# Mutations in a minibinder against a YbhB/YbcL family Raf kinase inhibitor-like protein

The binder covered a surface of proline-rich loops and neighbouring strands on its target, a YbhB/YbcL family Raf kinase inhibitor-like protein. All structures and all gains or losses in binding were computed, and none was checked by experiment.

Target sequence: MALTLISKAFAQDQAIPKKYARAGENLFPPLAWSGAPDSTKSFALVVEDPDAPSGTFRHCGIANIPAQWTDLPESAETAPDRAPRFYKNDFGNARYDGPQPPRGDRPHHYIFRLAALDVPRLSIPDAAGINAMWAEAKKHVLAEASVTGTYQTQ

Starting binder, 63 residues: QNKFEIAAEILDDDELEDFLMKELKKMKARKAARKAAGINDEDDEDFVEEEAQLKKVIRQNYG

Structure prediction before any mutation:
Amino acid sequence: MALTLISKAFAQDQAIPKKYARAGENLFPPLAWSGAPDSTKSFALVVEDPDAPSGTFRHCGIANIPAQWTDLPESAETAPDRAPRFYKNDFGNARYDGPQPPRGDRPHHYIFRLAALDVPRLSIPDAAGINAMWAEAKKHVLAEASVTGTYQTQ
Amino acid sequence: QNKFEIAAEILDDDELEDFLMKELKKMKARKAARKAAGINDEDDEDFVEEEAQLKKVIRQNYG
């Protein structure tokens, strides 16, 4: 059984609705997953755009997602359960910020990566960025999955 | 405050995008030419700082 990640808001390689982009409502898109190994103690998530003009851009980094969870709802950062930790993204906010590609670009790819981890919490400094968070998570990975959406600013 | 930050405050969205993408293209071309000539960018503190300033402003605006 393999770890699988989906969104009900967009299919693999299909457009992310404007609702989840910075120009729209800038909401965290709903994500759901299945097939995590039985030994999973937590999950980590990163959202990145490898097509960004400044190099790979990190839109979101989340750690300490409880092992029993199988989804993150729309607007996850405002949900009443605050167990997961959001790291500062490349716009400078400890939250999700949606796509904002240059208006003249072809659609960018936004990759949502989920890692099932063998530890319940990551131990990293509060000031750490998403790159440091993900590097620490990779030391504990049991399984990974991803789903990619696209977005183009009109 | 550097020239890229000033541009971000003064220019409208279309003007800013045009300016920053042109500056990025120029920076990439200069890096390629310097590499082909065997010049180590890391020894040129002004070049390194200008590149960092440009990338920071681009990152603040596009992703």
């Amino acid at each position: 059984m393999a770890l699988t990640l989906i969104s009900k808001a967009f299919a693999q390689d299909q457009a992310i609705p404007k609702k989840y982009a910075r120009a729209g409502e800038n909401l965290f898109p709903p994500l759901a997953w299945s097939g995590a190994p039985d030994s999973t103690k937590s999950f980590a998530l990163v959202v990145e755009d490898p097509d960004a003009p400044s190099g790979t851009f990190r839109h979101c980094g989340i750690a300490n997602i409880p092992a029993q969870w199988t989804d993150l709802p729309e607007s996850a950062e405002t949900a009443p359960d605050r167990a997961p930790r959001f790291y500062k993204n490349d716009f400078g906010n400890a939250r999700y910020d949606g796509p904002q590609p240059p208006r003249g670009d072809r659609p960018h790819h936004y990759i949502f990566r989920l890692a099932a981890l063998d530890v319940p919490r990551l131990s990293i400094p509060d000031a750490a960025g998403i790159n440091a968070m993900w590097a620490e998570a990779k030391k504990h990975v049991l399984a990974e999955a991803s789903v990619t959406g696209t977005y183009q600013t009109q | 405050q550097n020239k890229f930050e000033i541009a971000a405050e003064i220019l409208d969205d279309d003007e800013l995008e045009d300016f920053l993408m042109k500056e990025l293209k120029k920076m990439k071309a200069r890096k390629a030419a310097r590499k082909a000539a065997g010049i180590n960018d890391e020894d040129d503190e002004d070049f390194v700082e200008e590149e960092a300033q440009l990338k920071k402003v681009i990152r603040q605006n596009y992703g």

Each mutant was made from, and compared with, the best design up to that point, called the parent. All mutations were in the binder.

## E17Q

Binder E17, in helix 2, lay against target P102 and R103 and hydrogen-bonded to the backbone of R103 and G104. When E17Q was introduced, predicted binding improved, and the mutant became the parent. Glutamine kept the packing and the bond to R103 but lost the bond to G104. A neutral amide may cost less to withdraw from water than a carboxylate of similar length.

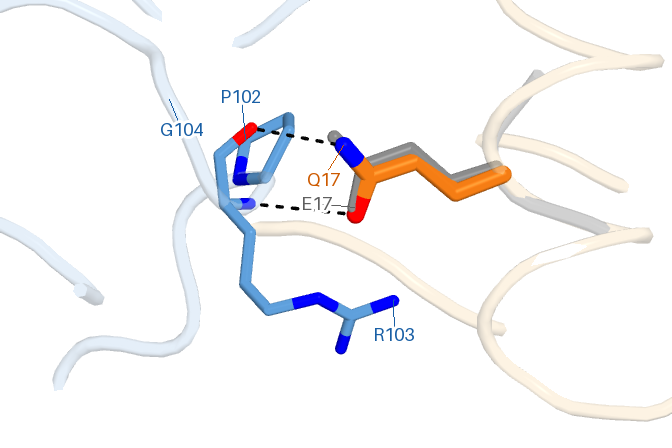
E17Q beside target P102, R103 and G104, with the old side chain gray, the new one orange and target residues blue. Here and below, any dashes link polar atoms that lie close in one sampled model; the discussion ignores those that don't recur across predictions.

## K55I+Y62M

Binder K55, in helix 3, grazed target S54, while Y62, in the terminal loop, rested on target P53 and P102. The K55I+Y62M mutant was predicted to bind far worse and was dropped. I55 packed against S54, but M62 retained only P102. Binder I58 also lost target P53, while binder D14 gained packing with target R103 and binder R59 exchanged packing for a salt bridge at target D90. Uncovering P53 was a plausible cause, although neither mutation was isolated.

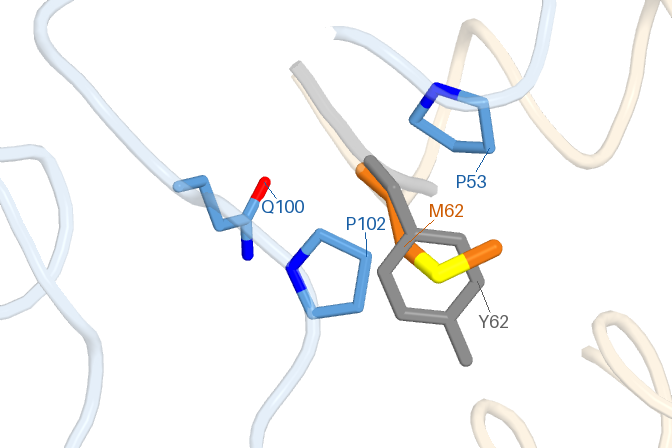
Y62M with target P53, Q100 and P102.

## R59W

Binder R59, in helix 3, packed against target F57 and D90. Once R59W was made, the modelled interaction was severely undermined. Tryptophan touched the same residues, but binder I58 lost its contact with target P53. The rigid indole may have disturbed the seating of the helix.

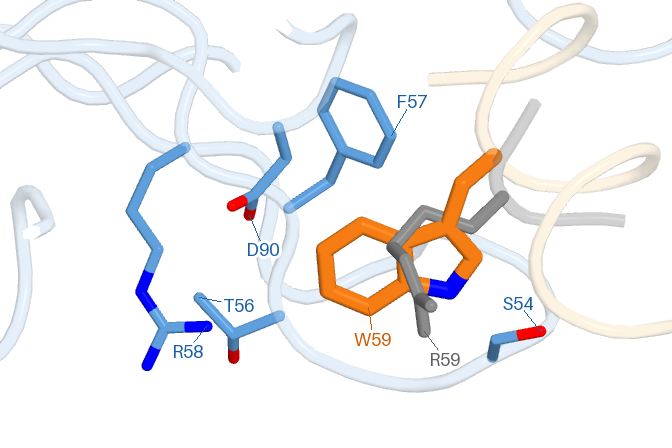
R59W with target S54, T56, F57, R58 and D90.

## L24I

Binder L24, in helix 2, sat against target P53. When L24I was introduced into the parent, predicted binding declined sharply. Isoleucine only brushed the proline. Branching closer to the backbone probably shortened its reach, which appeared costly in this parent.

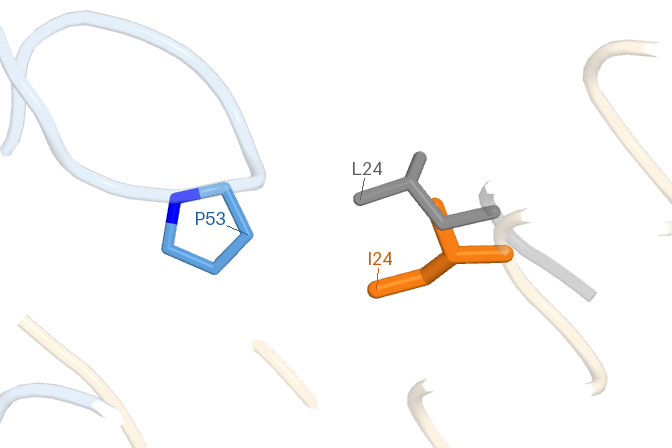
L24I with target P53.

## R59H

R59H replaced the binder arginine that lay along target F57 and D90. This mutant was expected to bind worse and was discarded. Histidine kept that packing and added hydrogen bonds to target S54 and D90, so the contacts did not explain the decline.

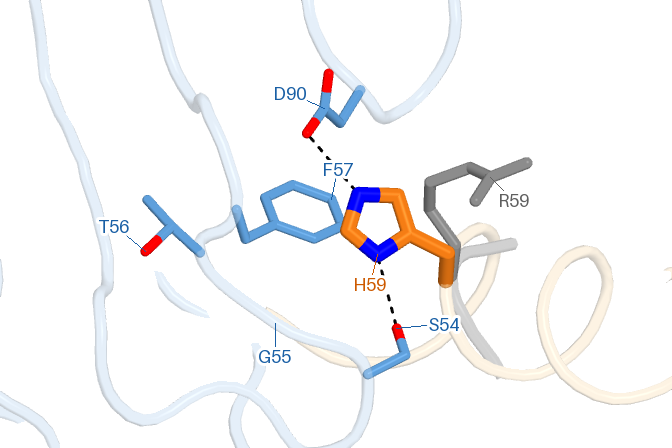
R59H with target S54, G55, T56, F57 and D90.

## Q17A

Binder Q17 covered target P102 and R103 and bonded to the R103 backbone. Once Q17A was made, the computed interaction was greatly weakened. Alanine made only marginal contact with R103, presumably because a methyl group can neither span the gap nor form a hydrogen bond.

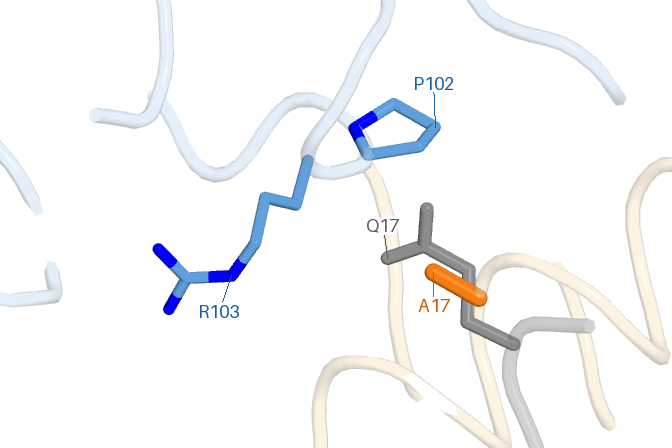
Q17A with target P102 and R103.

## Q17S+Y62F

This pair changed binder Q17, which lay on target P102 and R103, and binder Y62, which bridged target P53 and P102. When Q17S+Y62F was introduced, predicted binding fell steeply. Serine kept the bond to the R103 backbone but lost the packing, phenylalanine still met both prolines, and binder D14 gained packing against R103. The shorter side chain at 17, the missing hydroxyl at 62, or both could have been responsible.

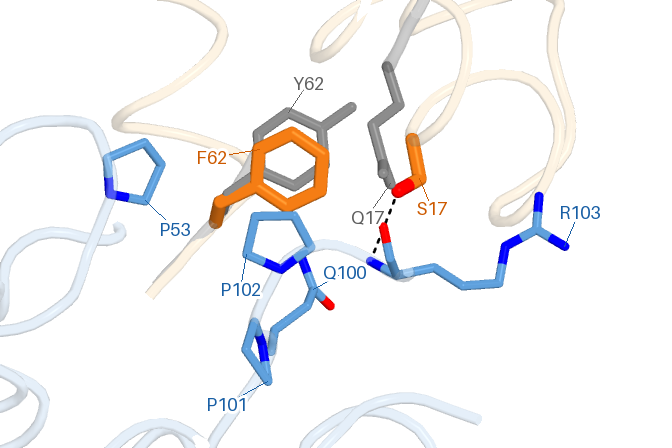
Q17S+Y62F with target P53 and Q100 to R103.

## Q60Y

Binder Q60, in helix 3, lightly touched target F91. The Q60Y mutant had weaker predicted binding and was not kept. Tyrosine skimmed target R22, F91 and Q100 without settling on any, suggesting added bulk with no pocket to receive it.

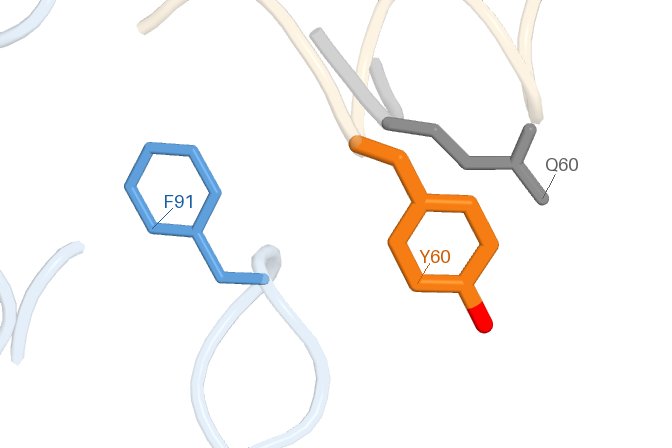
Q60Y with target F91.

## Q17I

Q17I replaced the binder glutamine that engaged target P102 and R103. Once it was made, the predicted interaction was badly undermined. The mutant could not be placed reliably on the target, leaving its contacts unknown. Isoleucine lacks both the reach and the amide of glutamine, which may account for the loss.

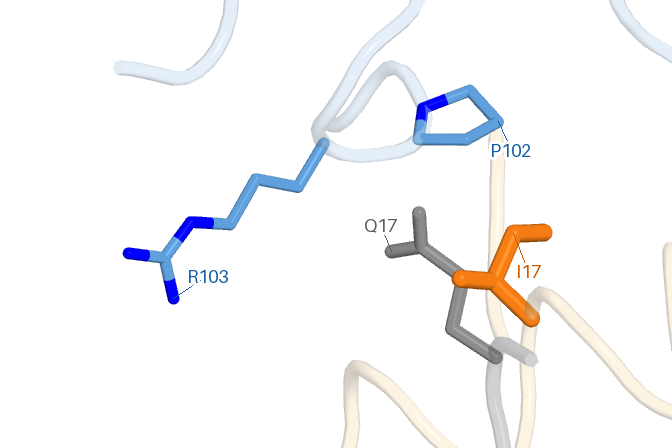
Q17I with target P102 and R103.

## D13E+L24V

In binder helix 2, D13 had no persistent target contact, and L24 leaned on target P53. When D13E+L24V was introduced, modelled binding declined. Neither new residue held a contact with the target. Loss of P53 packing by the smaller valine was the likelier cause, though an effect of D13E could not be excluded.

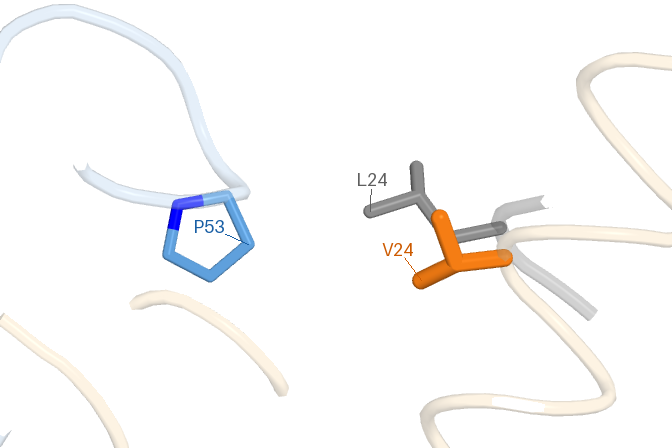
L24V with target P53.

## D14E+N61F

Binder D14, in helix 2, formed a salt bridge with target R103, and the backbone of binder N61, in helix 3, hydrogen-bonded to target Q100. The D14E+N61F mutant was predicted to bind better and became the parent. E14 made no lasting target contact, while F61 kept the backbone bond. These contacts did not explain the gain, and neither mutation could be credited alone.

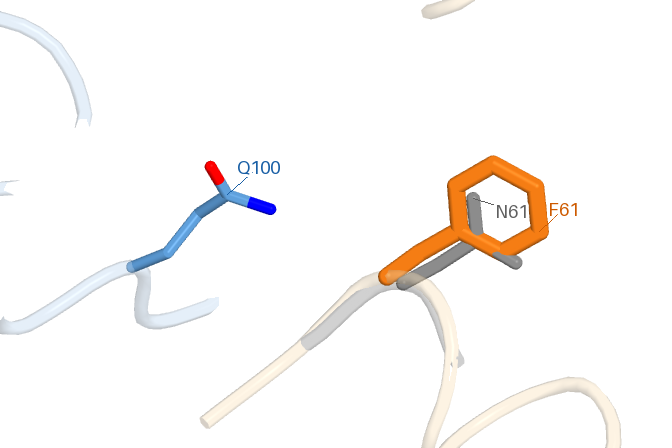
N61F with target Q100.

## E14D+Q17S

Binder E14 had no stable partner on the target, whereas Q17 packed along target P102 and R103. Once E14D+Q17S was made, the computed interaction was much weaker. D14 packed against R103 and restored the salt bridge, but S17 lost the bond to the target backbone and scarcely reached either residue. The recovered charge pair apparently could not make up for shortening position 17.

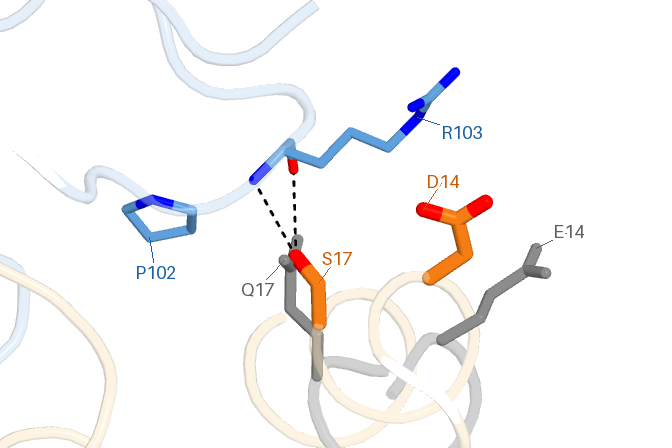
E14D+Q17S with target P102 and R103.

## Y62F

Binder Y62 lay across target P53 and P102. When Y62F was introduced alone, predicted binding dropped sharply. Phenylalanine preserved both contacts, so packing did not account for the result. The hydroxyl seemed to matter, perhaps by orienting the ring or interacting with water.

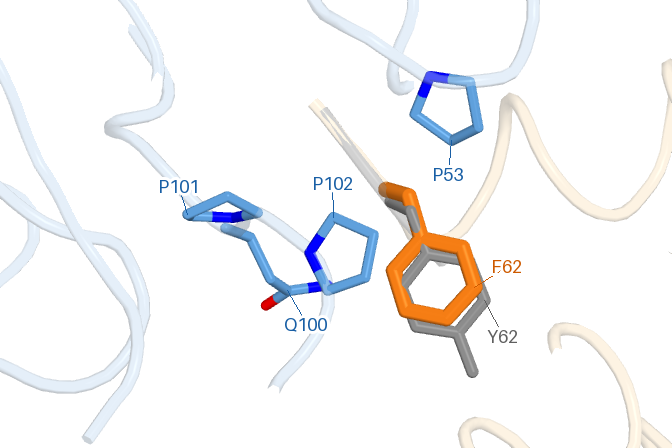
Y62F with target P53, Q100, P101 and P102.

## K55L+I58L

In helix 3 of this parent, K55 packed against target S54, and I58 against target P53 and S54. The K55L+I58L mutant showed stronger predicted binding and was carried forward. L55 stayed on S54, while L58 only grazed P53 and S54. The contacts offered no clear explanation; leucine's preference for helices may have helped, but the mutations were not tested separately.

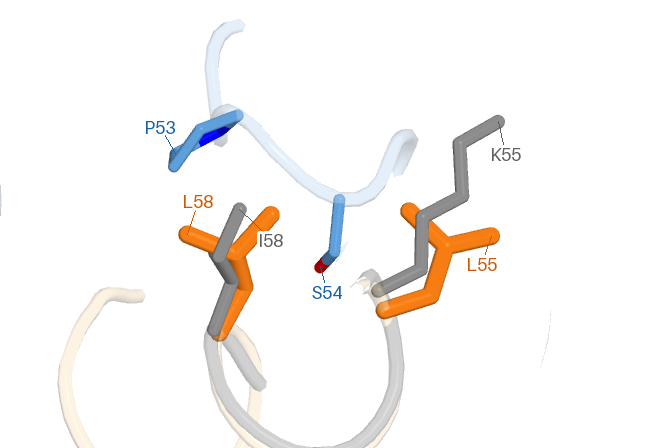
K55L+I58L with target P53 and S54.

## R59L

Binder R59 now rested on target F57. Once R59L was made, the modelled interaction was weakened. Leucine kept F57 and added packing against target S54. As with the earlier replacements, arginine's charge or flexibility near target D90 may have been missed.

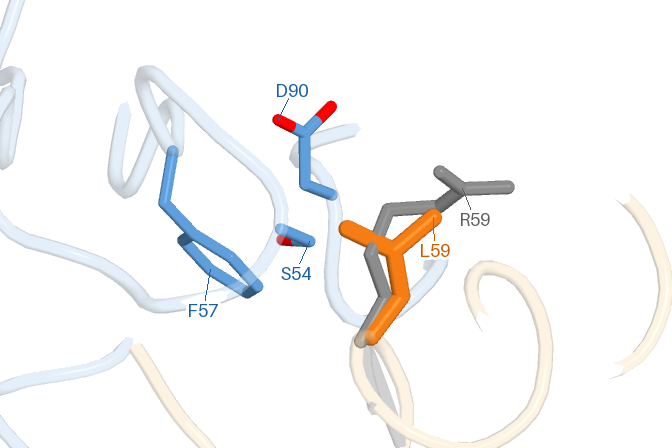
R59L with target S54, F57 and D90.

## R59Y+F61T

Binder R59 contacted target F57, and binder F61 bonded through its backbone to target Q100. When R59Y+F61T was introduced, expected binding declined greatly. Y59 packed against target S54 instead of F57, while T61 retained the backbone bond. Losing F57 and placing a β-branched threonine in the helix could each have contributed.

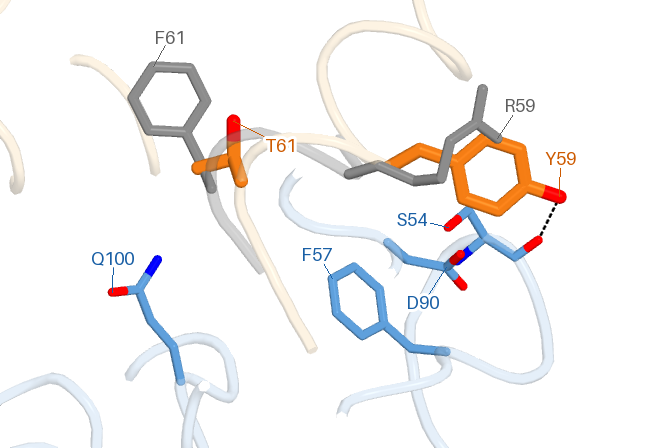
R59Y+F61T with target S54, F57, D90 and Q100.

## L24I in the K55L+I58L parent

Binder L24 still lay against target P53. The L24I mutant showed no clear gain or loss in predicted binding, and the parent was retained. Isoleucine again only brushed P53, but binder L58 gained packing against target S54. That contact may have compensated, suggesting that the cost of a mutation depended on the surrounding sequence.

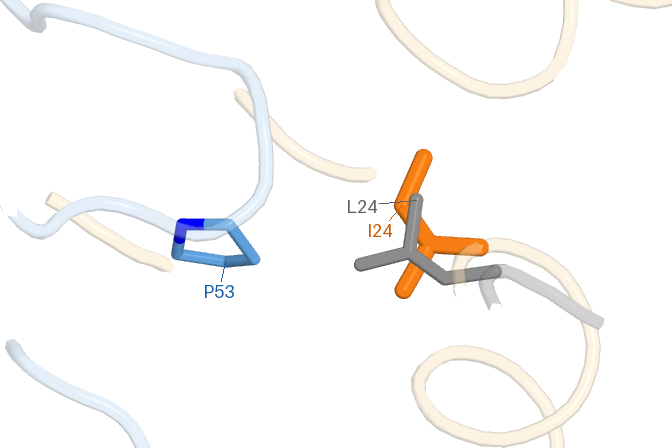
L24I with target P53.

## D14E+E17Q+K55L+I58L+N61F

The best design combined these five mutations. It was predicted to bind far better than the starting binder, and its interface was modelled with confidence.

Final sequence: QNKFEIAAEILDDEELQDFLMKELKKMKARKAARKAAGINDEDDEDFVEEEAQLLKVLRQFYG

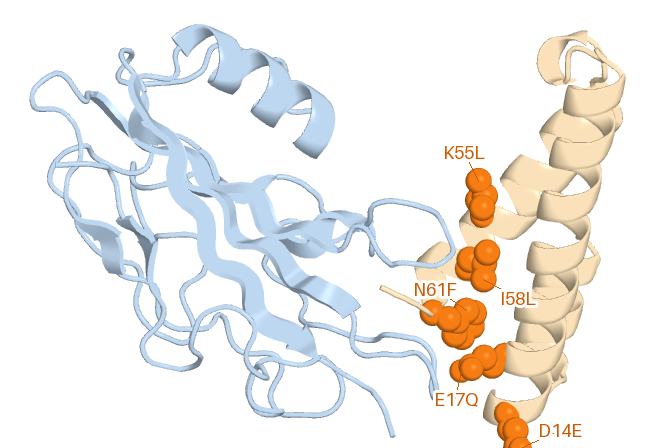
The final complex, with the target pale blue, the binder pale orange and side chains that differ from the start as orange spheres.

## What the predictions favored

The predictions favored a binder that covered target P53 and P102 and hydrogen-bonded to the nearby backbone. Binder M21, never varied, and Y62 each spanned both prolines, and L24 added packing on P53. Position 17 was best served by glutamine, long enough to lie along target P102 and R103 and polar enough to bond to the R103 backbone. The main chain of binder F61 and G63 held target Q100, with G63 also bonding to target Y110.

On binder helix 3, arginine was preferred at 59, against target F57, and L55 covered target S54. L55 with L58, and E14 with F61, were supported only as pairs; the salt bridge from position 14 was dispensable.

The predictions argued against short or β-branched residues at binder position 17, aromatic residues or leucine at 59, tyrosine at 60, and replacing Y62 even with phenylalanine. β-branched residues at 24 were neutral at best.